# Substitutions in an antibody Fv designed against ORF45

The target is ORF45, represented by a short sequence that may be a single domain of the protein. The site combines strand, helix and loop residues, with hydrophobic side chains alongside charged ones.

Target sequence: MEYRTKDGDVVDDICYRQYGRSDYALQVYELNPGLAEYGPRLPAGLIIQLPEISKPETPELPKISLFD

Starting Fv: VH: EVQLVESGPALVKPTQTLTLTCSFSGFSLSTSIIDISWIRQPPGKALEWLALIDLSDGSDYITYSSSLKTRLTISKDTSKSQVVLTMTNMDPVDTATYYCARIDHLLSPIAPGFDLWGRGTLVTVSS VL: QPVLTQPPSASGTPGQRVTISCSGSSSNVGGYPVSWYQQVPGTAPKLLIYGSSNRLSGVPDRFSGSKSATSASLAISGLQSEDEADYYCAALGSGGGSGHVFGGGTKLTVL

In silico complex, binder last:
């Protein structure tokens, strides 16, 4: 699914808002080659792809982020 | 054929409002996210970005040049394949060629570039 | 409003390599990909390079782009007379509004 970024967006926070958890950040970077070159804070106006996720499991603790 | 065509008045008097229309054709809005921008160029001078609008159905994403924001309004009518720019309180320094230009986010993923330009329309602001 | 700085002119002879610089700041070139445009006098600009280094389909491979820190560069190898044009860099920038910012342009003369 496509997502239009807001100024100052961080991939972990996008994942948290979209999925209720932030550990899909790696998949976001894999779906969007070159996104990491923007650094931790994204500009407004980018179109990025978010993975389609089915959520059959329990809530999890954050495990991976760009800045761990 | 993929194209953008600018239309509007060639001559505007100082203080009047300029209305420009960008007519687009030859590309689908259902298979890619498309933005349209207005960019101007005074004679013999550099390019200046003015505004951008997302053509996606249901999107209200719009941005303006911070220095000109109070004078600019951009809108779309995708059923007519048109984007409209209005610029209030025109001054002779606003004399320029005005271009509409496209960002196709499928062609340049996460690295926006203006991949298609209209031929431009010259607007002269003079009494 | 942030201004990307380009040399106002550049020149070369056929067959030479020419580079055009685009100097910005961490709020534009340093943080965001750069695009490059060619404008032949009397015509609309055309996209050459996006994502700092990616050539648009149909652009000759003698055009190349690079970025380091807060500066970007367009290189033209094997210079040809038809390369005589104005060249502009652009990037996302302008803080909270996220606008596009163009450089001042470089007039390339082929001697």
């Amino acid at each position: 699914m496509e997502y239009r970024t807001k100024d100052g967006d961080v991939v972990d926070d996008i994942c948290y808002r979209q999925y209720g958890r932030s550990d899909y950040a790696l998949q976001v970077y894999e779906l969007n080659p070159g996104l990491a070159e923007y650094g931790p804070r994204l500009p407004a106006g980018l179109i990025i792809q978010l993975p389609e996720i089915s959520k059959p499991e329990t809530p999890e603790l954050p495990k991976i982020s760009l800045f761990d | 054929e993929v194209q953008l065509v600018e239309s509007g008045p060639a001559l505007v008097k100082p203080t009047q409002t300029l209305t420009l229309t960008c007519s687009f054709s030859g590309f689908s809005l259902s298979t890619s996210i498309i933005d349209i921008s207005w960019i101007r160029q005074p004679p013999g001078k550099a390019l200046e970005w003015l505004a951008l609008i997302d053509l996606s159905d249901g999107s209200d994403y719009i941005t303006y040049s911070s220095s000109l924001k109070t004078r600019l309004t951009i809108s779309k009518d995708t059923s007519k394949s048109q984007v409209v720019l209005t610029m209030t309180n025109m001054d002779p320094v606003d004399t320029a060629t005005y271009y509409c230009a496209r960002i196709d986010h499928l062609l340049s993923p996460i690295a926006p570039g203006f991949d298609l330009w209209g031929r431009g329309t010259l607007v002269t602001v003079s009494s | 409003q942030p201004v990307l700085t380009q040399p106002p002119s550049a020149s070369g002879t056929p067959g030479q390599r020419v580079t055009i610089s685009c100097s910005g700041s961490s709020s534009n070139v340093g943080g965001y990909p750069v695009s490059w445009y060619q404008q032949v006098p009397g015509t609309a600009p055309k996209l050459l390079i996006y994502g700092s280094s990616n050539r648009l389909s149909g652009v000759p491979d003698r055009f190349s782009g690079s970025k380091s820190a807060t500066s970007a560069s367009l290189a033209i190898s094997g210079l040809q007379s038809e390369d005589e044009a104005d060249y502009y860099c652009a990037a996302l920038g302008s803080g909270g509004g996220s606008g596009h910012v163009f450089g001042g342009g470089t007039k390339l003369t082929v001697l």

All structures here are predicted, and the outcomes are computed from their interfaces rather than measured. Numbering runs sequentially along each chain, not by an antibody scheme. Binder residues are marked VH or VL, and unmarked residues belong to the target.

In the starting model, VH Asp35 and VH Asp54 form salt bridges with Arg4. CDR-H3 lies against Leu35, Leu46 and Ile47, while VL meets Tyr38 and Pro43. This Fv is the first running best.

## 1. VH Tyr61→Trp / VH Pro112→Gln

VH Tyr61, in CDR-H2, rests against Arg4 and Gly45 and hydrogen-bonds to the Gly45 backbone. VH Pro112, in CDR-H3, contacts Leu46. The design comes out far behind the start in the prediction, with no reliable binding mode. Extra ring bulk or a polar amide beside leucine could be responsible.

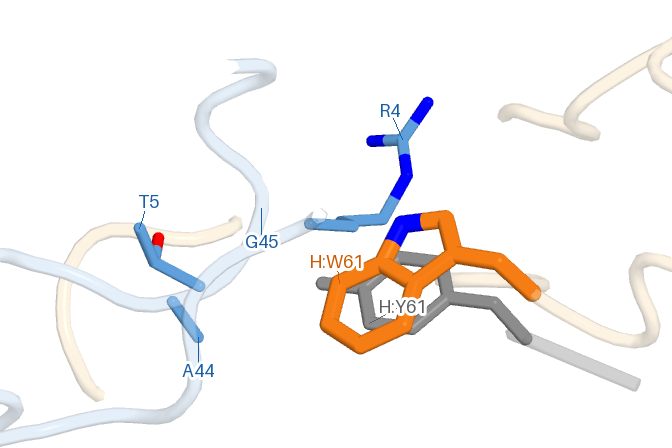
VH Tyr61→Trp, with the old side chain gray, the new one orange, and target Arg4, Thr5, Ala44 and Gly45 blue. In every panel, a dashed line is a polar contact in that particular model; a bond that most other predictions lack is treated as absent in the text.

## 2. VH Ala111→Ile / VL Gly31→Asp

VH Ala111 (CDR-H3) grazes Tyr38, and VL Gly31 (CDR-L1) grazes Glu37 and Tyr38. The pair is predicted to destabilize the complex severely. The Fv cannot be placed with confidence, so crowding at Tyr38 and repulsion from Glu37 remain guesses.

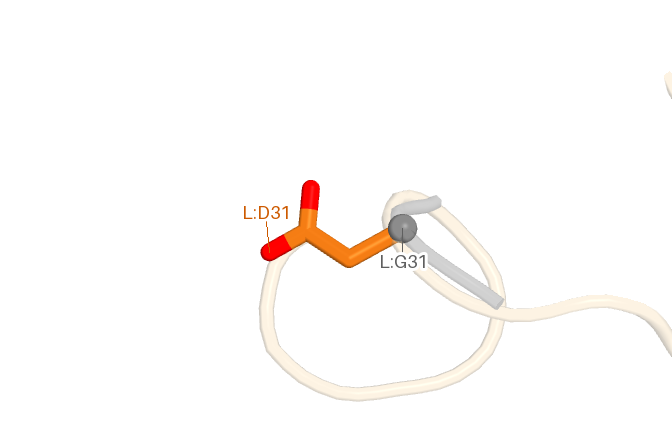
VL Gly31→Asp overlaid on the earlier pose, with no target residue close enough to draw.

## 3. VH Ile110→Gly / VL Gly95→Ser

VH Ile110 (CDR-H3) sits against Asn32, Gly34 and Leu35, and its backbone hydrogen-bonds to Tyr38. VL Gly95 (CDR-L3) brushes Asp7. This design scores below the running best, and its pose is uncertain. Losing the hydrophobic side chain is a plausible cause, though the pairing cannot establish that.

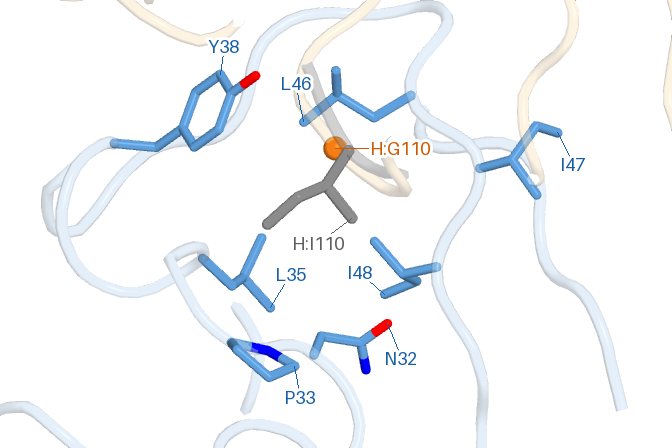
VH Ile110→Gly overlaid on the earlier pose, near target Asn32, Leu35 and Tyr38.

## 4. VH Ile110→Lys

The same isoleucine, beside Asn32, Gly34 and Leu35, now changes alone. Lysine is predicted to be very harmful. No dependable pose emerges, possibly because a charged amine is costly to bury beside Leu35.

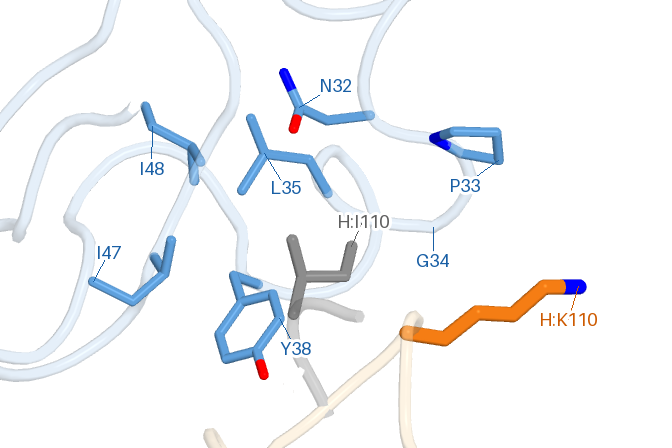
VH Ile110→Lys overlaid on the earlier pose, near target Asn32, Gly34, Leu35 and Tyr38.

## 5. VH His105→Asp

VH His105, in CDR-H3, leans on Ile47. Aspartate comes out behind in the prediction. The new contacts are uncertain, but a short carboxylate probably covers isoleucine less well than a ring does.

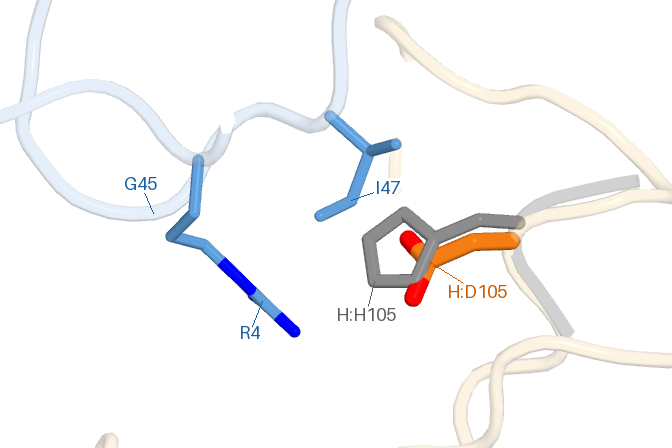
VH His105→Asp with target Arg4, Gly45 and Ile47.

## 6. VH Pro112→Ala

This substitution removes the proline ring that meets Leu46. It scores far below the running best and leaves the binding mode unresolved. Proline supplies nonpolar surface and restricts the backbone, and either role may matter here.

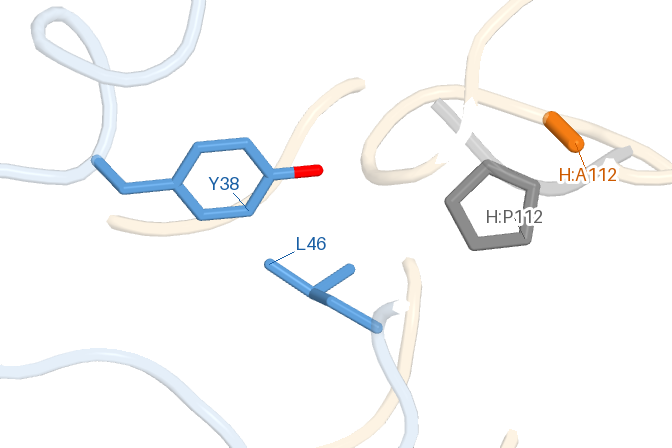
VH Pro112→Ala overlaid on the earlier pose, beside target Tyr38 and Leu46.

## 7. VH Leu107→Ile / VH Ile110→Val

Within CDR-H3, VH Leu107 has no consistent target contact, while VH Ile110 meets Asn32, Gly34 and Leu35. The design comes out far ahead in the prediction and becomes the running best, so both substitutions carry forward.

VH Val110 contacts Asn32, Leu35 and Tyr38 and keeps the backbone hydrogen bond to Tyr38, although VL Leu92 loses Pro43. Valine, still hydrophobic and β-branched, may fit more neatly, or VH Ile107 may favor a useful loop shape. Neither can be credited alone.

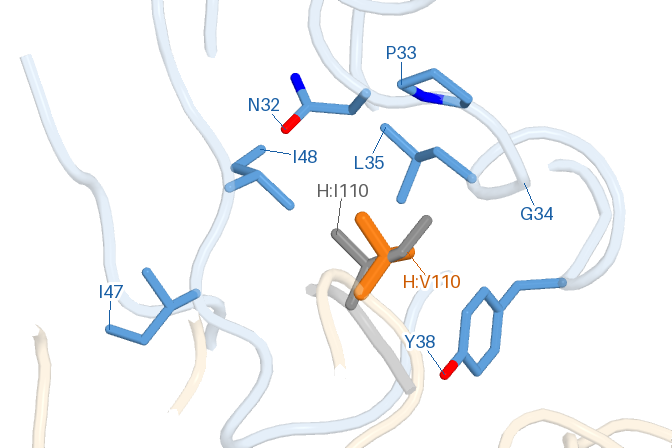
VH Ile110→Val with target Asn32, Gly34, Leu35 and Tyr38.

## 8. VH His105→Phe / VH Val110→Gly

VH His105 touches Ile47, and VH Val110 touches Asn32, Leu35 and Tyr38. Replacing both is predicted to destabilize the complex greatly, and no trustworthy pose results. Phenylalanine could suit Ile47 in principle, but the loss of valine may mask its effect.

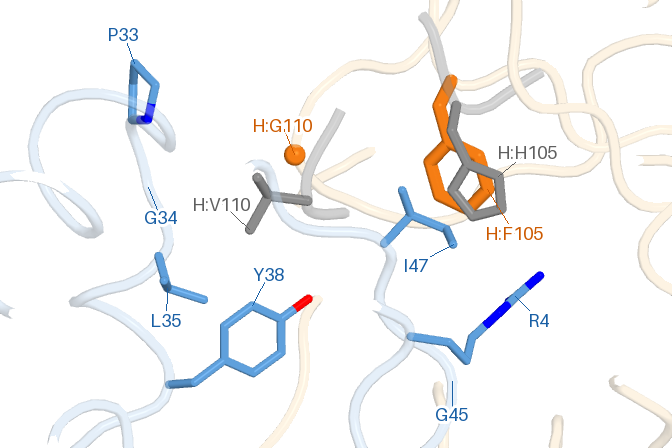
VH His105→Phe / VH Val110→Gly overlaid on the earlier pose, near target Arg4, Leu35, Tyr38 and Ile47.

## 9. VH Tyr61→Arg / VH Pro112→Arg

VH Tyr61 lies against Arg4 and Gly45, and VH Pro112 against Leu46. The double arginine scores far below the running best. Its placement is unreliable, but positive charge seems a poor match for both Arg4 and the nonpolar Leu46.

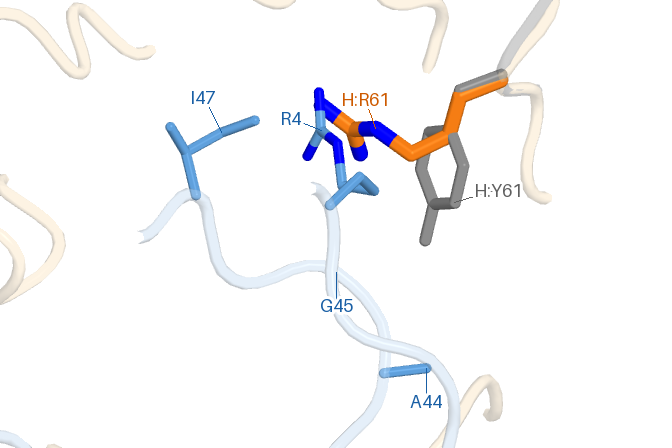
VH Tyr61→Arg overlaid on the earlier pose, near target Arg4, Ala44, Gly45 and Ile47.

## 10. VH Ala111→Ile / VL Pro33→Glu

VH Ala111 only skims Tyr38, whereas VL Pro33 (CDR-L1) rests on it. The combination is predicted to be harmful.

VH Ile111 now reaches Gly34 and Tyr38, VL Glu33 contacts Glu37 and Tyr38, and VL Leu92 regains Pro43. However, the new carboxylate sits near that of Glu37, and VH Val110 loses its backbone hydrogen bond. These costs likely outweigh the added contact.

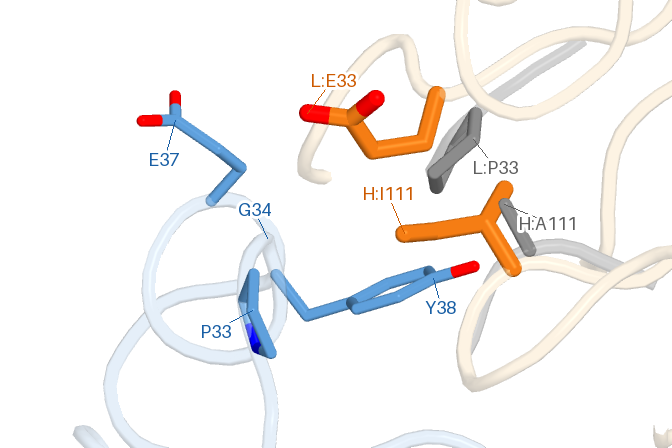
VH Ala111→Ile / VL Pro33→Glu with target Pro33, Gly34, Glu37 and Tyr38.

## 11. VL Gly96→Ser

VL Gly96, in CDR-L3, makes glancing contact with Asp7. Serine comes out behind in the prediction and has no lasting target contact. So small a contact change explains little, though the loop may need glycine's backbone freedom.

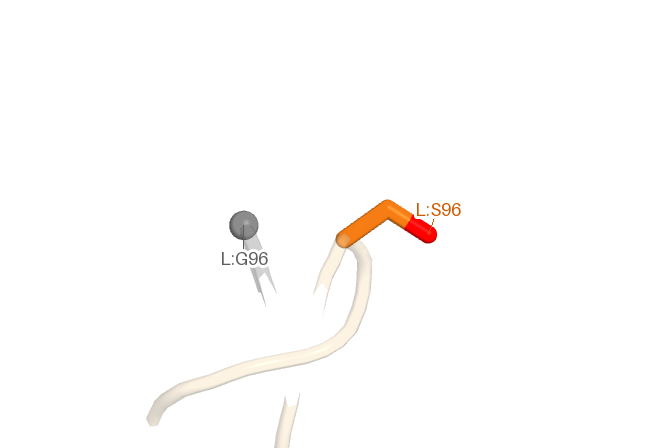
VL Gly96→Ser, with no target residue within drawing range.

## 12. VH Tyr61→Leu

The tyrosine covering Arg4 and Gly45 becomes aliphatic. This is predicted to be highly damaging to the complex, and the model settles on no clear pose. Hydrophobicity alone seems insufficient, perhaps because leucine lacks tyrosine's reach and flat face.

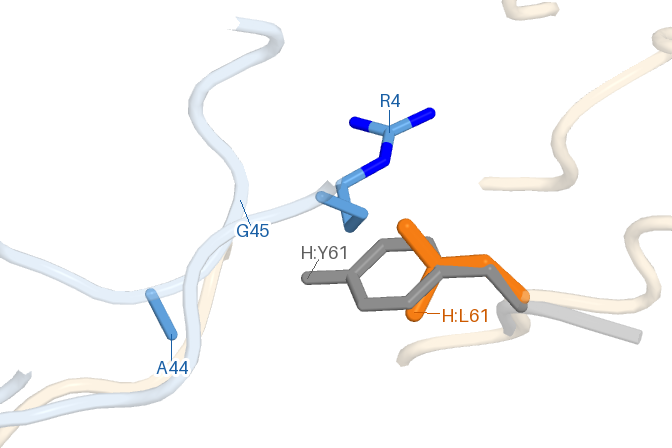
VH Tyr61→Leu overlaid on the earlier pose, near target Arg4, Ala44 and Gly45.

## 13. VH Val110→Gly

Only the side chain touching Asn32, Leu35 and Tyr38 is removed. The design scores far below the running best and lacks a reliable pose. Glycine probably leaves a gap and loosens the loop, which could be enough to account for design 8.

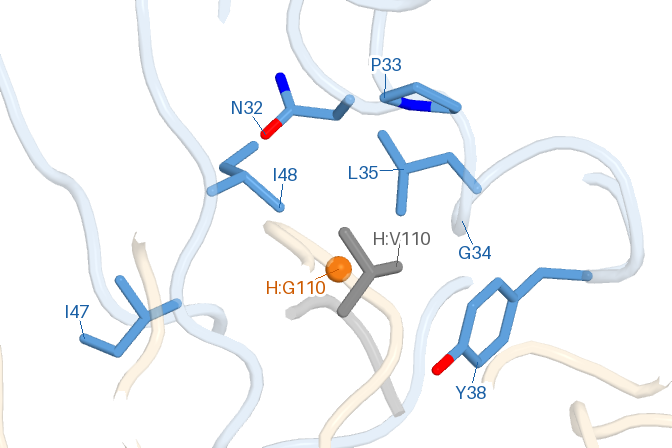
VH Val110→Gly with target Asn32, Leu35 and Tyr38.

## 14. VL Gly31→Ser

VL Gly31 is just within reach of Glu37 and Tyr38. Serine is predicted to destabilize the complex. It keeps the same faint contacts, so these offer no explanation. A backbone preference for glycine would fit both this result and design 2.

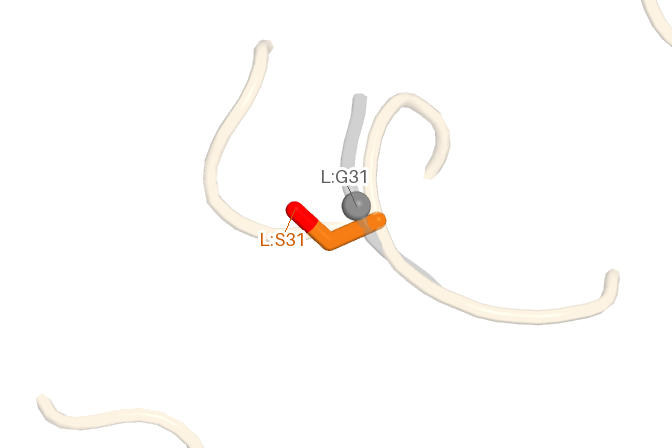
VL Gly31→Ser, with no target residue near enough to show.

## 15. VL Gly95→Ser

The glycine that brushes Asp7 now changes on its own. The substitution is predicted to be harmless, scoring about level with the running best, and is not carried forward. Serine makes no persistent target contact, suggesting that a small side chain is tolerated here and that design 3 suffered mainly from its VH substitution.

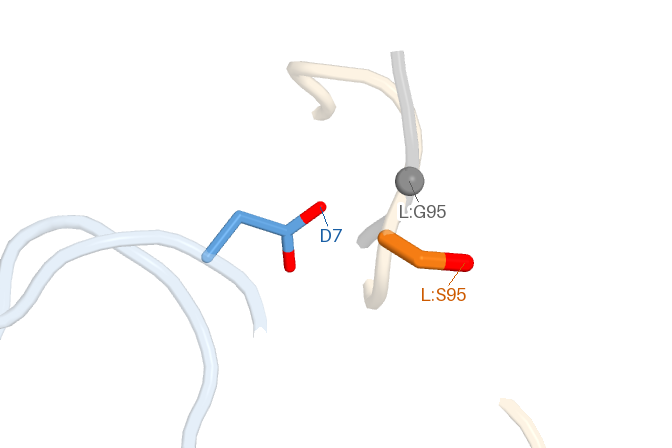
VL Gly95→Ser with target Asp7.

## 16. VL Val29→Ser

VL Val29, in CDR-L1, has no regular contact with the target. Serine is predicted to be helpful, and this design becomes the running best.

VL Ser29 does not engage the target either, but VL Tyr32 gains a hydrogen bond to the Arg41 backbone, and VL Leu92 meets Pro43 again. The effect is presumably indirect, with the smaller, polar residue letting CDR-L1 settle differently.

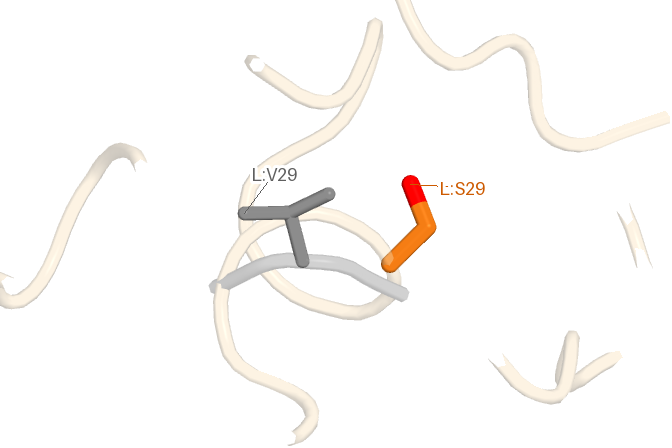
VL Val29→Ser, with the old binder overlaid on the new pose and no target residue close enough to draw.

## 17. VH Tyr61→Leu

In the new running best, VH Tyr61 contacts Arg4 and Gly45 and hydrogen-bonds to the Gly45 backbone. Leucine again comes out far behind in the prediction.

It keeps Arg4 but loses Gly45 entirely. VH His105 gains a hydrogen bond to Arg4, and VH Pro109 meets Ile47, forming a backbone-to-backbone hydrogen bond. Meanwhile, VH Ile33 leaves Glu2, and VH Val110 leaves Asn32 and Leu35. These shifts suggest that tyrosine helps position the VH loops.

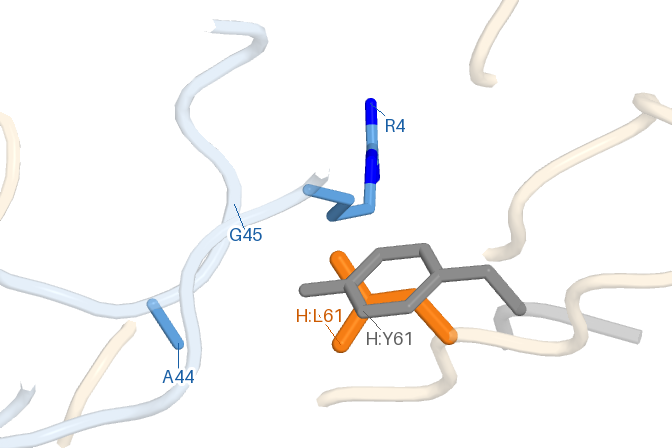
VH Tyr61→Leu with target Arg4, Ala44 and Gly45.

## 18. VH Val110→Leu / VL Pro33→Val

Here VH Val110 lies against Asn32 and Leu35, and VL Pro33 against Glu37 and Tyr38. The pair scores below the running best.

VH Leu110 keeps Asn32 and the backbone hydrogen bond to Tyr38 but trades Leu35 for Ile48. VL Val33 retains proline's partners, VL Lys67 gains a salt bridge with Glu37, and VL Ser94 reaches Pro43. However, VL Tyr32 loses Tyr38, Arg41 and Pro43. That loss may outweigh the gains, and either substitution could cause it.

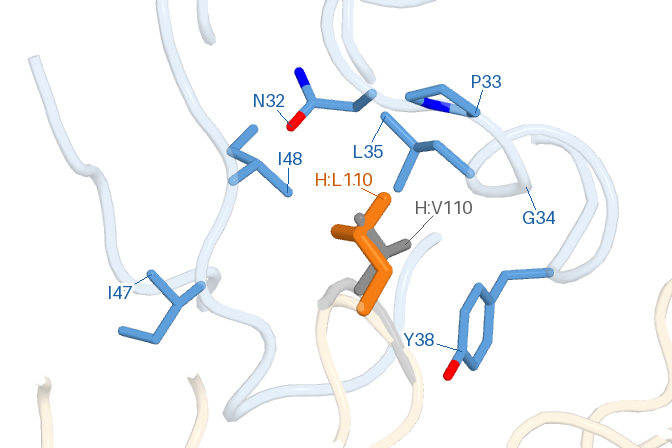
VH Val110→Leu with target Asn32, Leu35, Tyr38 and Ile48.

## The overall best and what ORF45 favors

Design 16 is the overall best, carrying VH Leu107→Ile / VH Ile110→Val / VL Val29→Ser. It comes out far ahead of the start in the prediction, with a confidently modelled interface.

Final Fv: VH: EVQLVESGPALVKPTQTLTLTCSFSGFSLSTSIIDISWIRQPPGKALEWLALIDLSDGSDYITYSSSLKTRLTISKDTSKSQVVLTMTNMDPVDTATYYCARIDHLISPVAPGFDLWGRGTLVTVSS VL: QPVLTQPPSASGTPGQRVTISCSGSSSNSGGYPVSWYQQVPGTAPKLLIYGSSNRLSGVPDRFSGSKSATSASLAISGLQSEDEADYYCAALGSGGGSGHVFGGGTKLTVL

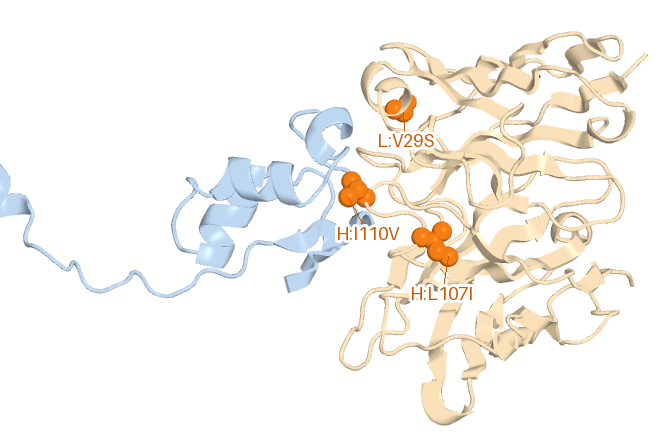
The final complex, with the target pale blue, the binder pale orange and side chains that differ from the start as orange spheres.

Around Arg4, the predictions favor tyrosine at VH 61, where it also reaches the Gly45 backbone. The salt bridges from VH Asp35 and VH Asp54 persist, as does VH Ile33 against Glu2 and Ile47, though these positions are untested.

In CDR-H3, they favor a compact, β-branched hydrophobic residue at VH 110 against Leu35, with valine doing best in the company of VH Ile107. They also favor keeping VH Pro112 against Leu46 and VH His105 against Ile47.

In VL, the preferred model has VL Tyr32, VL Pro33 and VL Leu92 covering the surface around Tyr38 and Pro43, apparently helped by VL Ser29, with glycine retained at VL 31 and VL 96.

The predictions argue against charged side chains facing Leu35, Leu46 or Ile47, and probably against acids near Glu37, although that evidence comes only from paired substitutions. They strongly disfavor leucine at VH 61, glycine at VH 110 and the loss of proline at VH 112.